The target is subunit IIA of the galactitol-specific PTS transporter from Bacillota: MIKDKNQLFEHGLIFQEDFTNLDQAFEIMADKLFKLGLTKEHYLESIKEREKNYPTGIDLSVIEKDFPNVAIPHTESEYCNATKVILVKLQNEINVKNMMDSDSELKVKYLFMILNKAGEEQANILANIMDFVTNKNNINSLEKAETIEELYNVVKNN

The starting design is a 67-residue minibinder: NKLIERMAKVLKLAVIFVEALDEFGKDYEKDHKNKINVEEVVKQIKKLLFKFLKKVIEIIEKEDEKQ

Two binder helices cover the site. Helix 1 lays L11, V15 and V18 against a hydrophobic patch formed by target I58, V62, I63, M99, M100 and M130, with salt bridges to target R50 and D131 on either side. Helix 2 runs past target N53 and Y54 and along the loop from M99 to D103.

All structures and binding effects described here are computed, and none has been measured. Each variant is made from the current lead, the best design so far.

## Variant 1: F50K

Binder F50, in helix 2, rests against target M100 and D101. With lysine there, predicted binding is on par with the current lead, and F50 stays. Lysine keeps both contacts and adds a salt bridge to D101, which may just offset the loss of the ring.

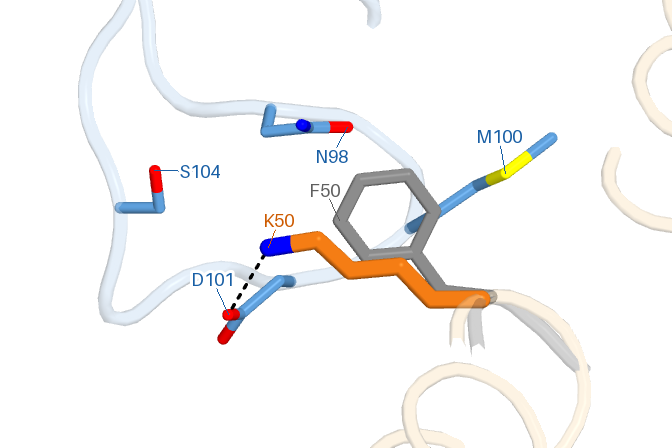
F50K near target M100 and D101, with the old side chain gray, the new one orange and target residues blue. The close-ups each come from a single predicted structure, whose polar contacts are dashed; only those that persist from model to model count as bonds in the text.

## Variant 2: K46Q

Binder K46, in helix 2, hydrogen-bonds to the backbone of target M99 and touches M100. Glutamine is predicted to be unfavorable and is dropped. It still reaches M100, but the hydrogen bond disappears, as does the salt bridge from binder K43 to target D103. A positive charge may suit this acidic loop better.

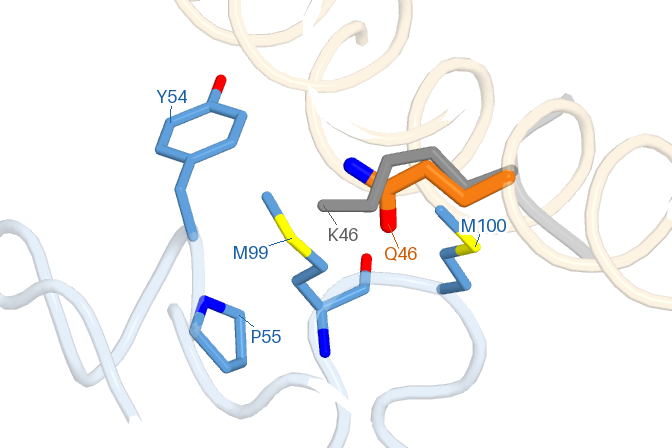
K46Q beside target Y54, M99 and M100.

## Variant 3: I16L

Binder I16, in helix 1, contacts target A127. The variant is expected to bind about as well as the current lead, which is retained. Leucine meets target A123 and L126 instead, apparently an even exchange of nonpolar contacts.

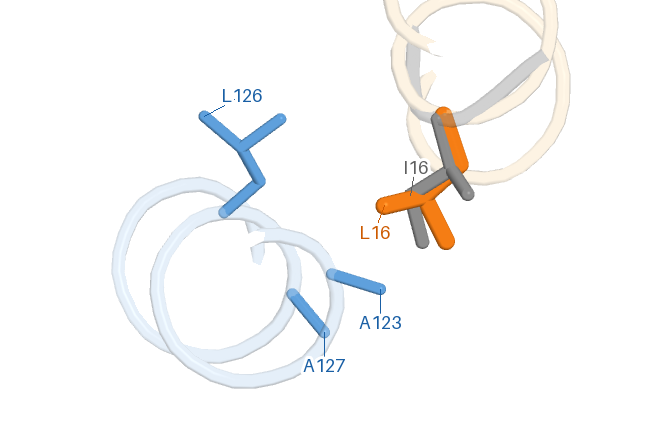
I16L beside target A123, L126 and A127.

## Variant 4: K46L

Leucine replaces the binder lysine that engages target M99 and M100. Predicted binding is far looser, so K46 stays. Leucine finds no stable contact, and packing against target N53, Y54 and I63 thins elsewhere. A shorter, uncharged side chain probably cannot hold the loop as lysine does.

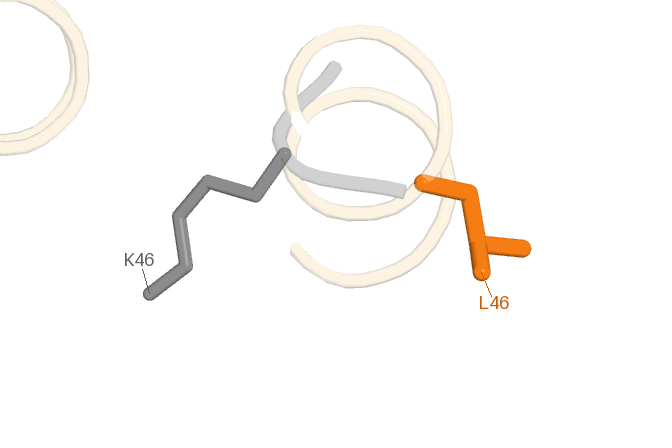
K46L, with the old binder laid onto the new pose.

## Variant 5: M7I/A8G/K46M/F50Q

Binder M7 and A8 touch target I63 and T134, respectively, while K46 and F50 meet the loop around target M100. The set is computed to be strongly unfavorable and is discarded. I7 and M46 preserve packing, but the hydrogen bond to target M99 goes, and G8 and Q50 only graze the surface. Glycine may also weaken helix 1, though no single cause is isolated.

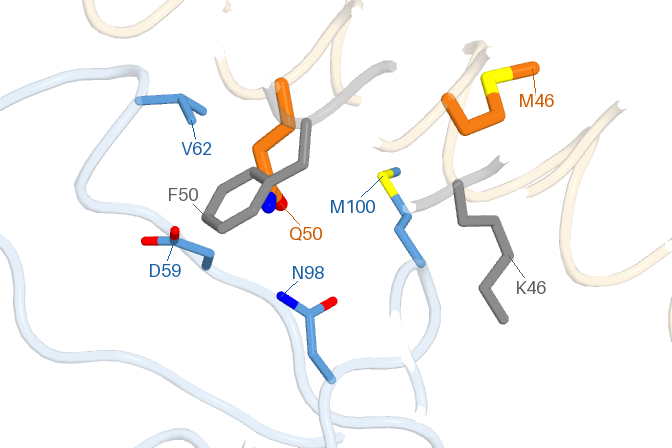
F50Q and K46M near target D59, V62, N98 and M100, with the old binder laid onto the new pose.

## Variant 6: L11Y/G25W/K43Q/K47W

Binder L11 sits against target V62, I63 and M130, G25 brushes target Y54, and K43 and K47 pair with target D103. Versus the current lead, this variant is predicted to bind far worse and is rejected. It cannot be placed reliably on the target. Crowding by three large rings and the removal of two positive charges are both plausible causes.

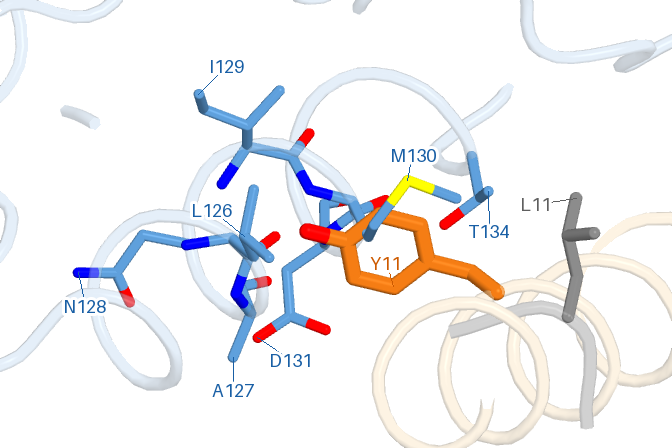
L11Y near target A127, M130 and T134, with the variant laid onto the earlier design's pose.

## Variant 7: K26I

Binder K26, in helix 1, lies against target Y54. With isoleucine, predicted binding is tighter, and the variant becomes the current lead. I26 contacts both Y54 and target R50, while binder F50 gains contact with target V62. Isoleucine probably helps by offering nonpolar surface and removing a positive charge near the arginine.

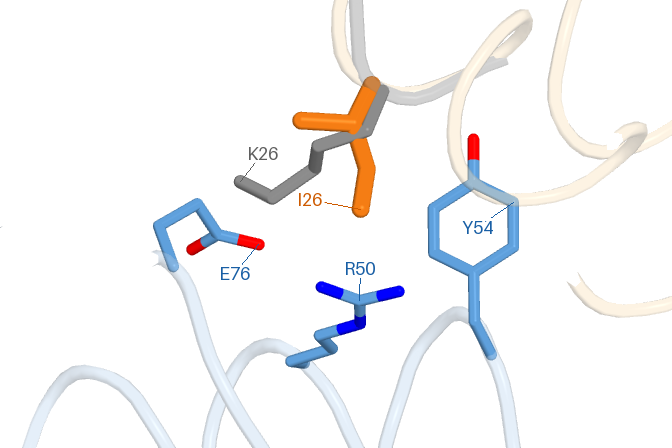
K26I beside target R50, Y54 and E76.

## Variant 8: M7F/K12Y/K46M/K47L

Binder M7 touches target I63, and K12 and K47 form salt bridges with target D131 and D103. In this lead, binder K46 touches target M100 without its earlier hydrogen bond. The combination is modelled as highly unfavorable and is dropped. No dependable bound arrangement emerges. Losing three lysines may spoil the charge match, but the four effects cannot be separated.

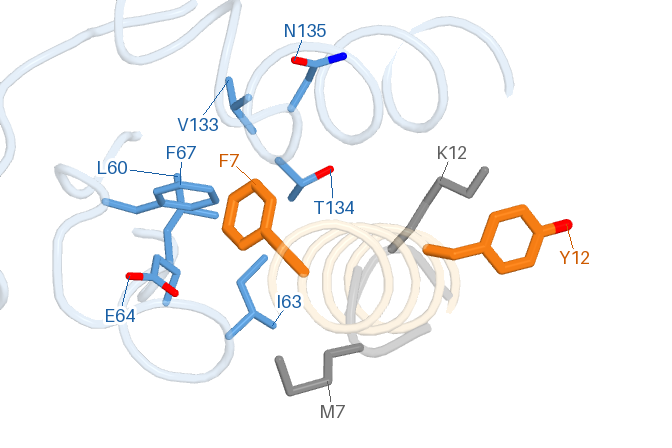
K12Y and M7F near target I63, F67 and T134, with the variant laid onto the earlier design's pose.

## Variant 9: Y28F

Binder Y28, in helix 1, has no lasting target contact, and phenylalanine removes its hydroxyl. The variant is expected to bind far worse than the current lead, so tyrosine stays. Its placement is uncertain, and interface contacts do not explain the result. The hydroxyl might support the binder's own fold.

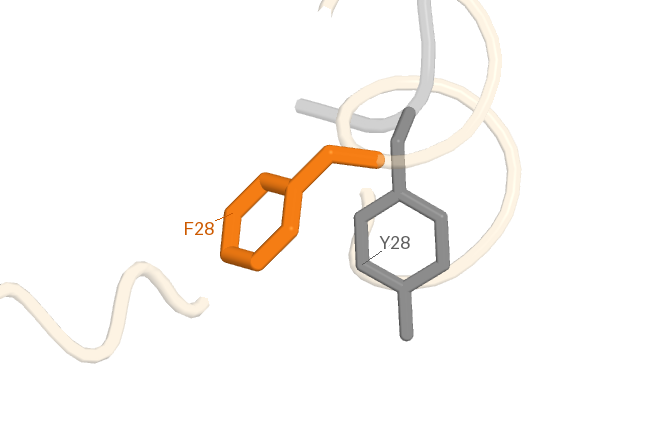
Y28F, with the variant laid onto the earlier design's pose.

## Variant 10: D22N

Binder D22, in helix 1, contacts target Y54. Predicted binding is looser with asparagine, which is not kept. The Y54 contact survives, but binder E19 loses target Q122 and binder F50 loses target V62. Because the two side chains have similar shapes, the negative charge near target R50 may be what matters.

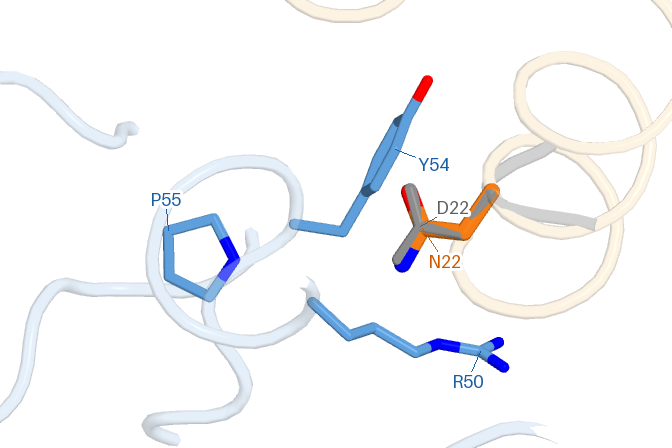
D22N beside target R50, Y54 and P55.

## Variant 11: V18L

Binder V18, in helix 1, nestles against target M99 and M100. Leucine is predicted to be very unfavorable, and valine remains. Both methionines stay in contact, but binder K46 and F50 lose their hold on target M100 and V62, respectively. The added bulk may push helix 2 away.

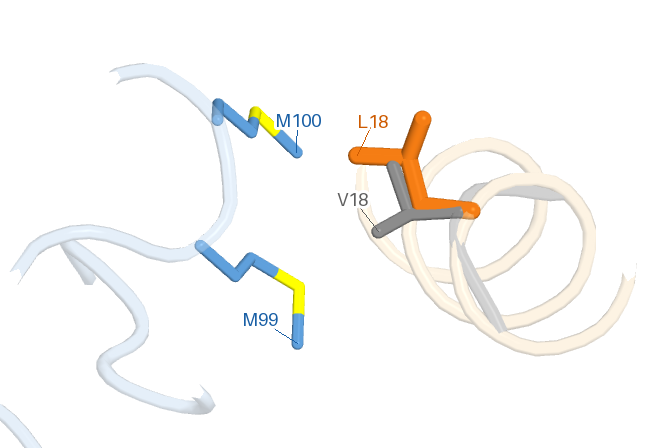
V18L beside target M99 and M100.

## Variant 12: E39L

Binder E39, in helix 2, hydrogen-bonds to target N53 and lies against N53 and Y54. Versus the current lead, E39L is predicted to bind better, and it is carried forward with K26I. Leucine keeps the packing, although the N53 hydrogen bond and another from binder E29 to Y54 are lost. Nonpolar cover for this surface seems worth more than those bonds.

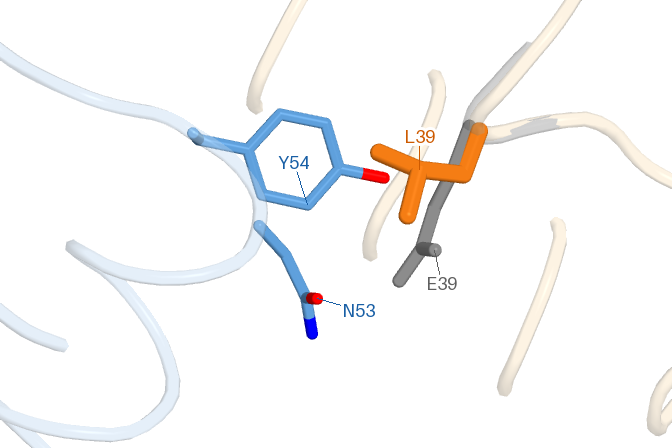
E39L beside target N53 and Y54.

## Variant 13: A14R

Binder A14, in helix 1, only skims target M100. With arginine, modelled binding is far looser, so alanine stays. R14 reaches M100, but binder M7 and L11 shift partners, and a backbone hydrogen bond between binder K47 and M100 disappears. A new salt bridge from binder K30 to target E78 does not compensate. A long, charged side chain probably fits poorly beside the hydrophobic patch.

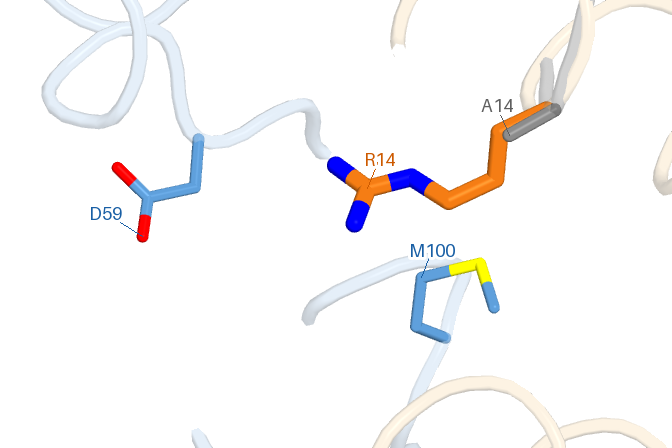
A14R beside target D59 and M100.

## Variant 14: L39M

Binder L39 covers target N53 and Y54. Methionine is predicted to have essentially no effect, and leucine is retained. M39 touches the same pair, though binder V42 loses contact with Y54. Either nonpolar side chain appears adequate here.

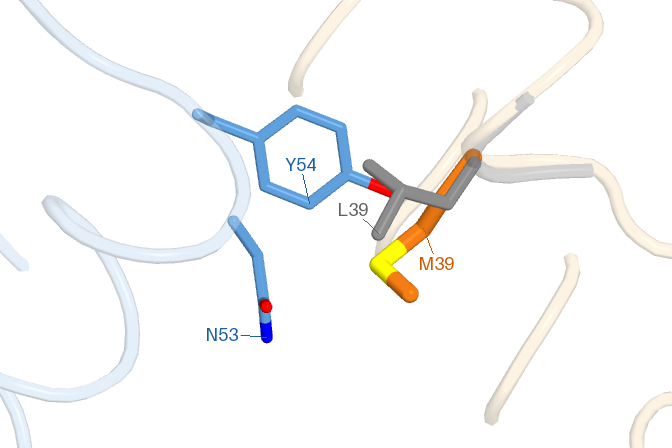
L39M beside target N53 and Y54.

## Variant 15: D22P/E29T/L39I/K43R

Binder D22, L39 and, marginally, E29 touch target Y54, while K43 pairs with target D103. The variant is expected to bind far worse than the current lead and is discarded. P22 and I39 keep their contacts, but T29 makes no stable one and R43 lacks the salt bridge. Binder E19 also loses packing against target H74 and Q122, and I26 against target R50. Proline may distort helix 1, although its effect is not isolated.

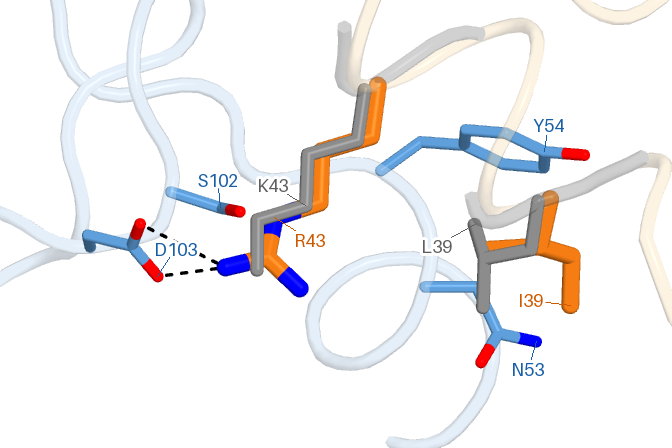
L39I and K43R near target N53, Y54, S102 and D103.

## Variant 16: N1S/M7K/D31E/F50Y

Binder N1 and D31 make no persistent target contact, M7 touches target I63, and F50 meets target V62, M100 and D101. Predicted binding is tighter, and all four substitutions enter the current lead. K7 keeps the I63 contact and adds a hydrogen bond to its backbone. Y50 gives up V62 but retains M100 and D101, and hydrogen-bonds to target D59 and N98. S1 and E31 remain off the interface. The new hydrogen bonds plausibly explain the gain, but no substitution can be credited alone.

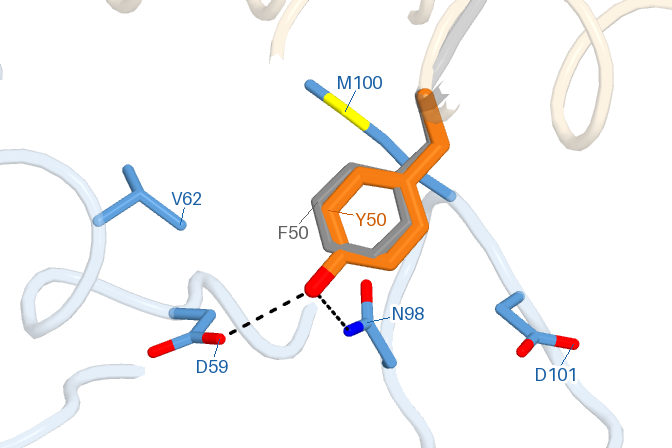
F50Y beside target D59, N98, M100 and D101.

## The final design

The best design carries N1S/M7K/K26I/D31E/E39L/F50Y and is predicted, with a confidently modelled interface, to bind far better than the start: SKLIERKAKVLKLAVIFVEALDEFGIDYEKEHKNKINVLEVVKQIKKLLYKFLKKVIEIIEKEDEKQ

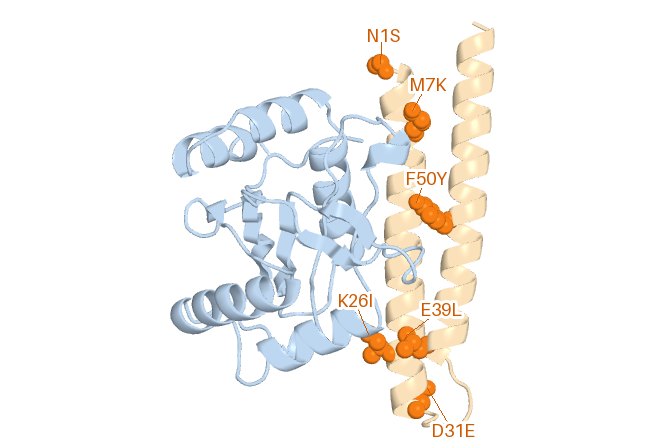
The final complex, with the target pale blue, the binder pale orange and side chains that differ from the start as orange spheres.

The predictions favor a compact hydrophobic center, with binder L11, V15 and V18 against the target's methionine-rich patch and a small alanine at 14. Around target Y54, they favor nonpolar side chains: isoleucine at binder position 26 and leucine or methionine at 39.

The surrounding charges complement the target. Binder E19, D22 and E23 lie near target R50, K12 pairs with target D131, and K43, K46 and K47 line the target's acidic loop. Of these, only D22 and K46 are tested individually. Binder K7 and Y50 combine packing with hydrogen bonds, though their support comes from a joint change.

The predictions argue against extra bulk at binder positions 14 and 18, against neutralizing D22 or K46, and against removing the hydroxyl of Y28, even though that residue has no stable contact with the target.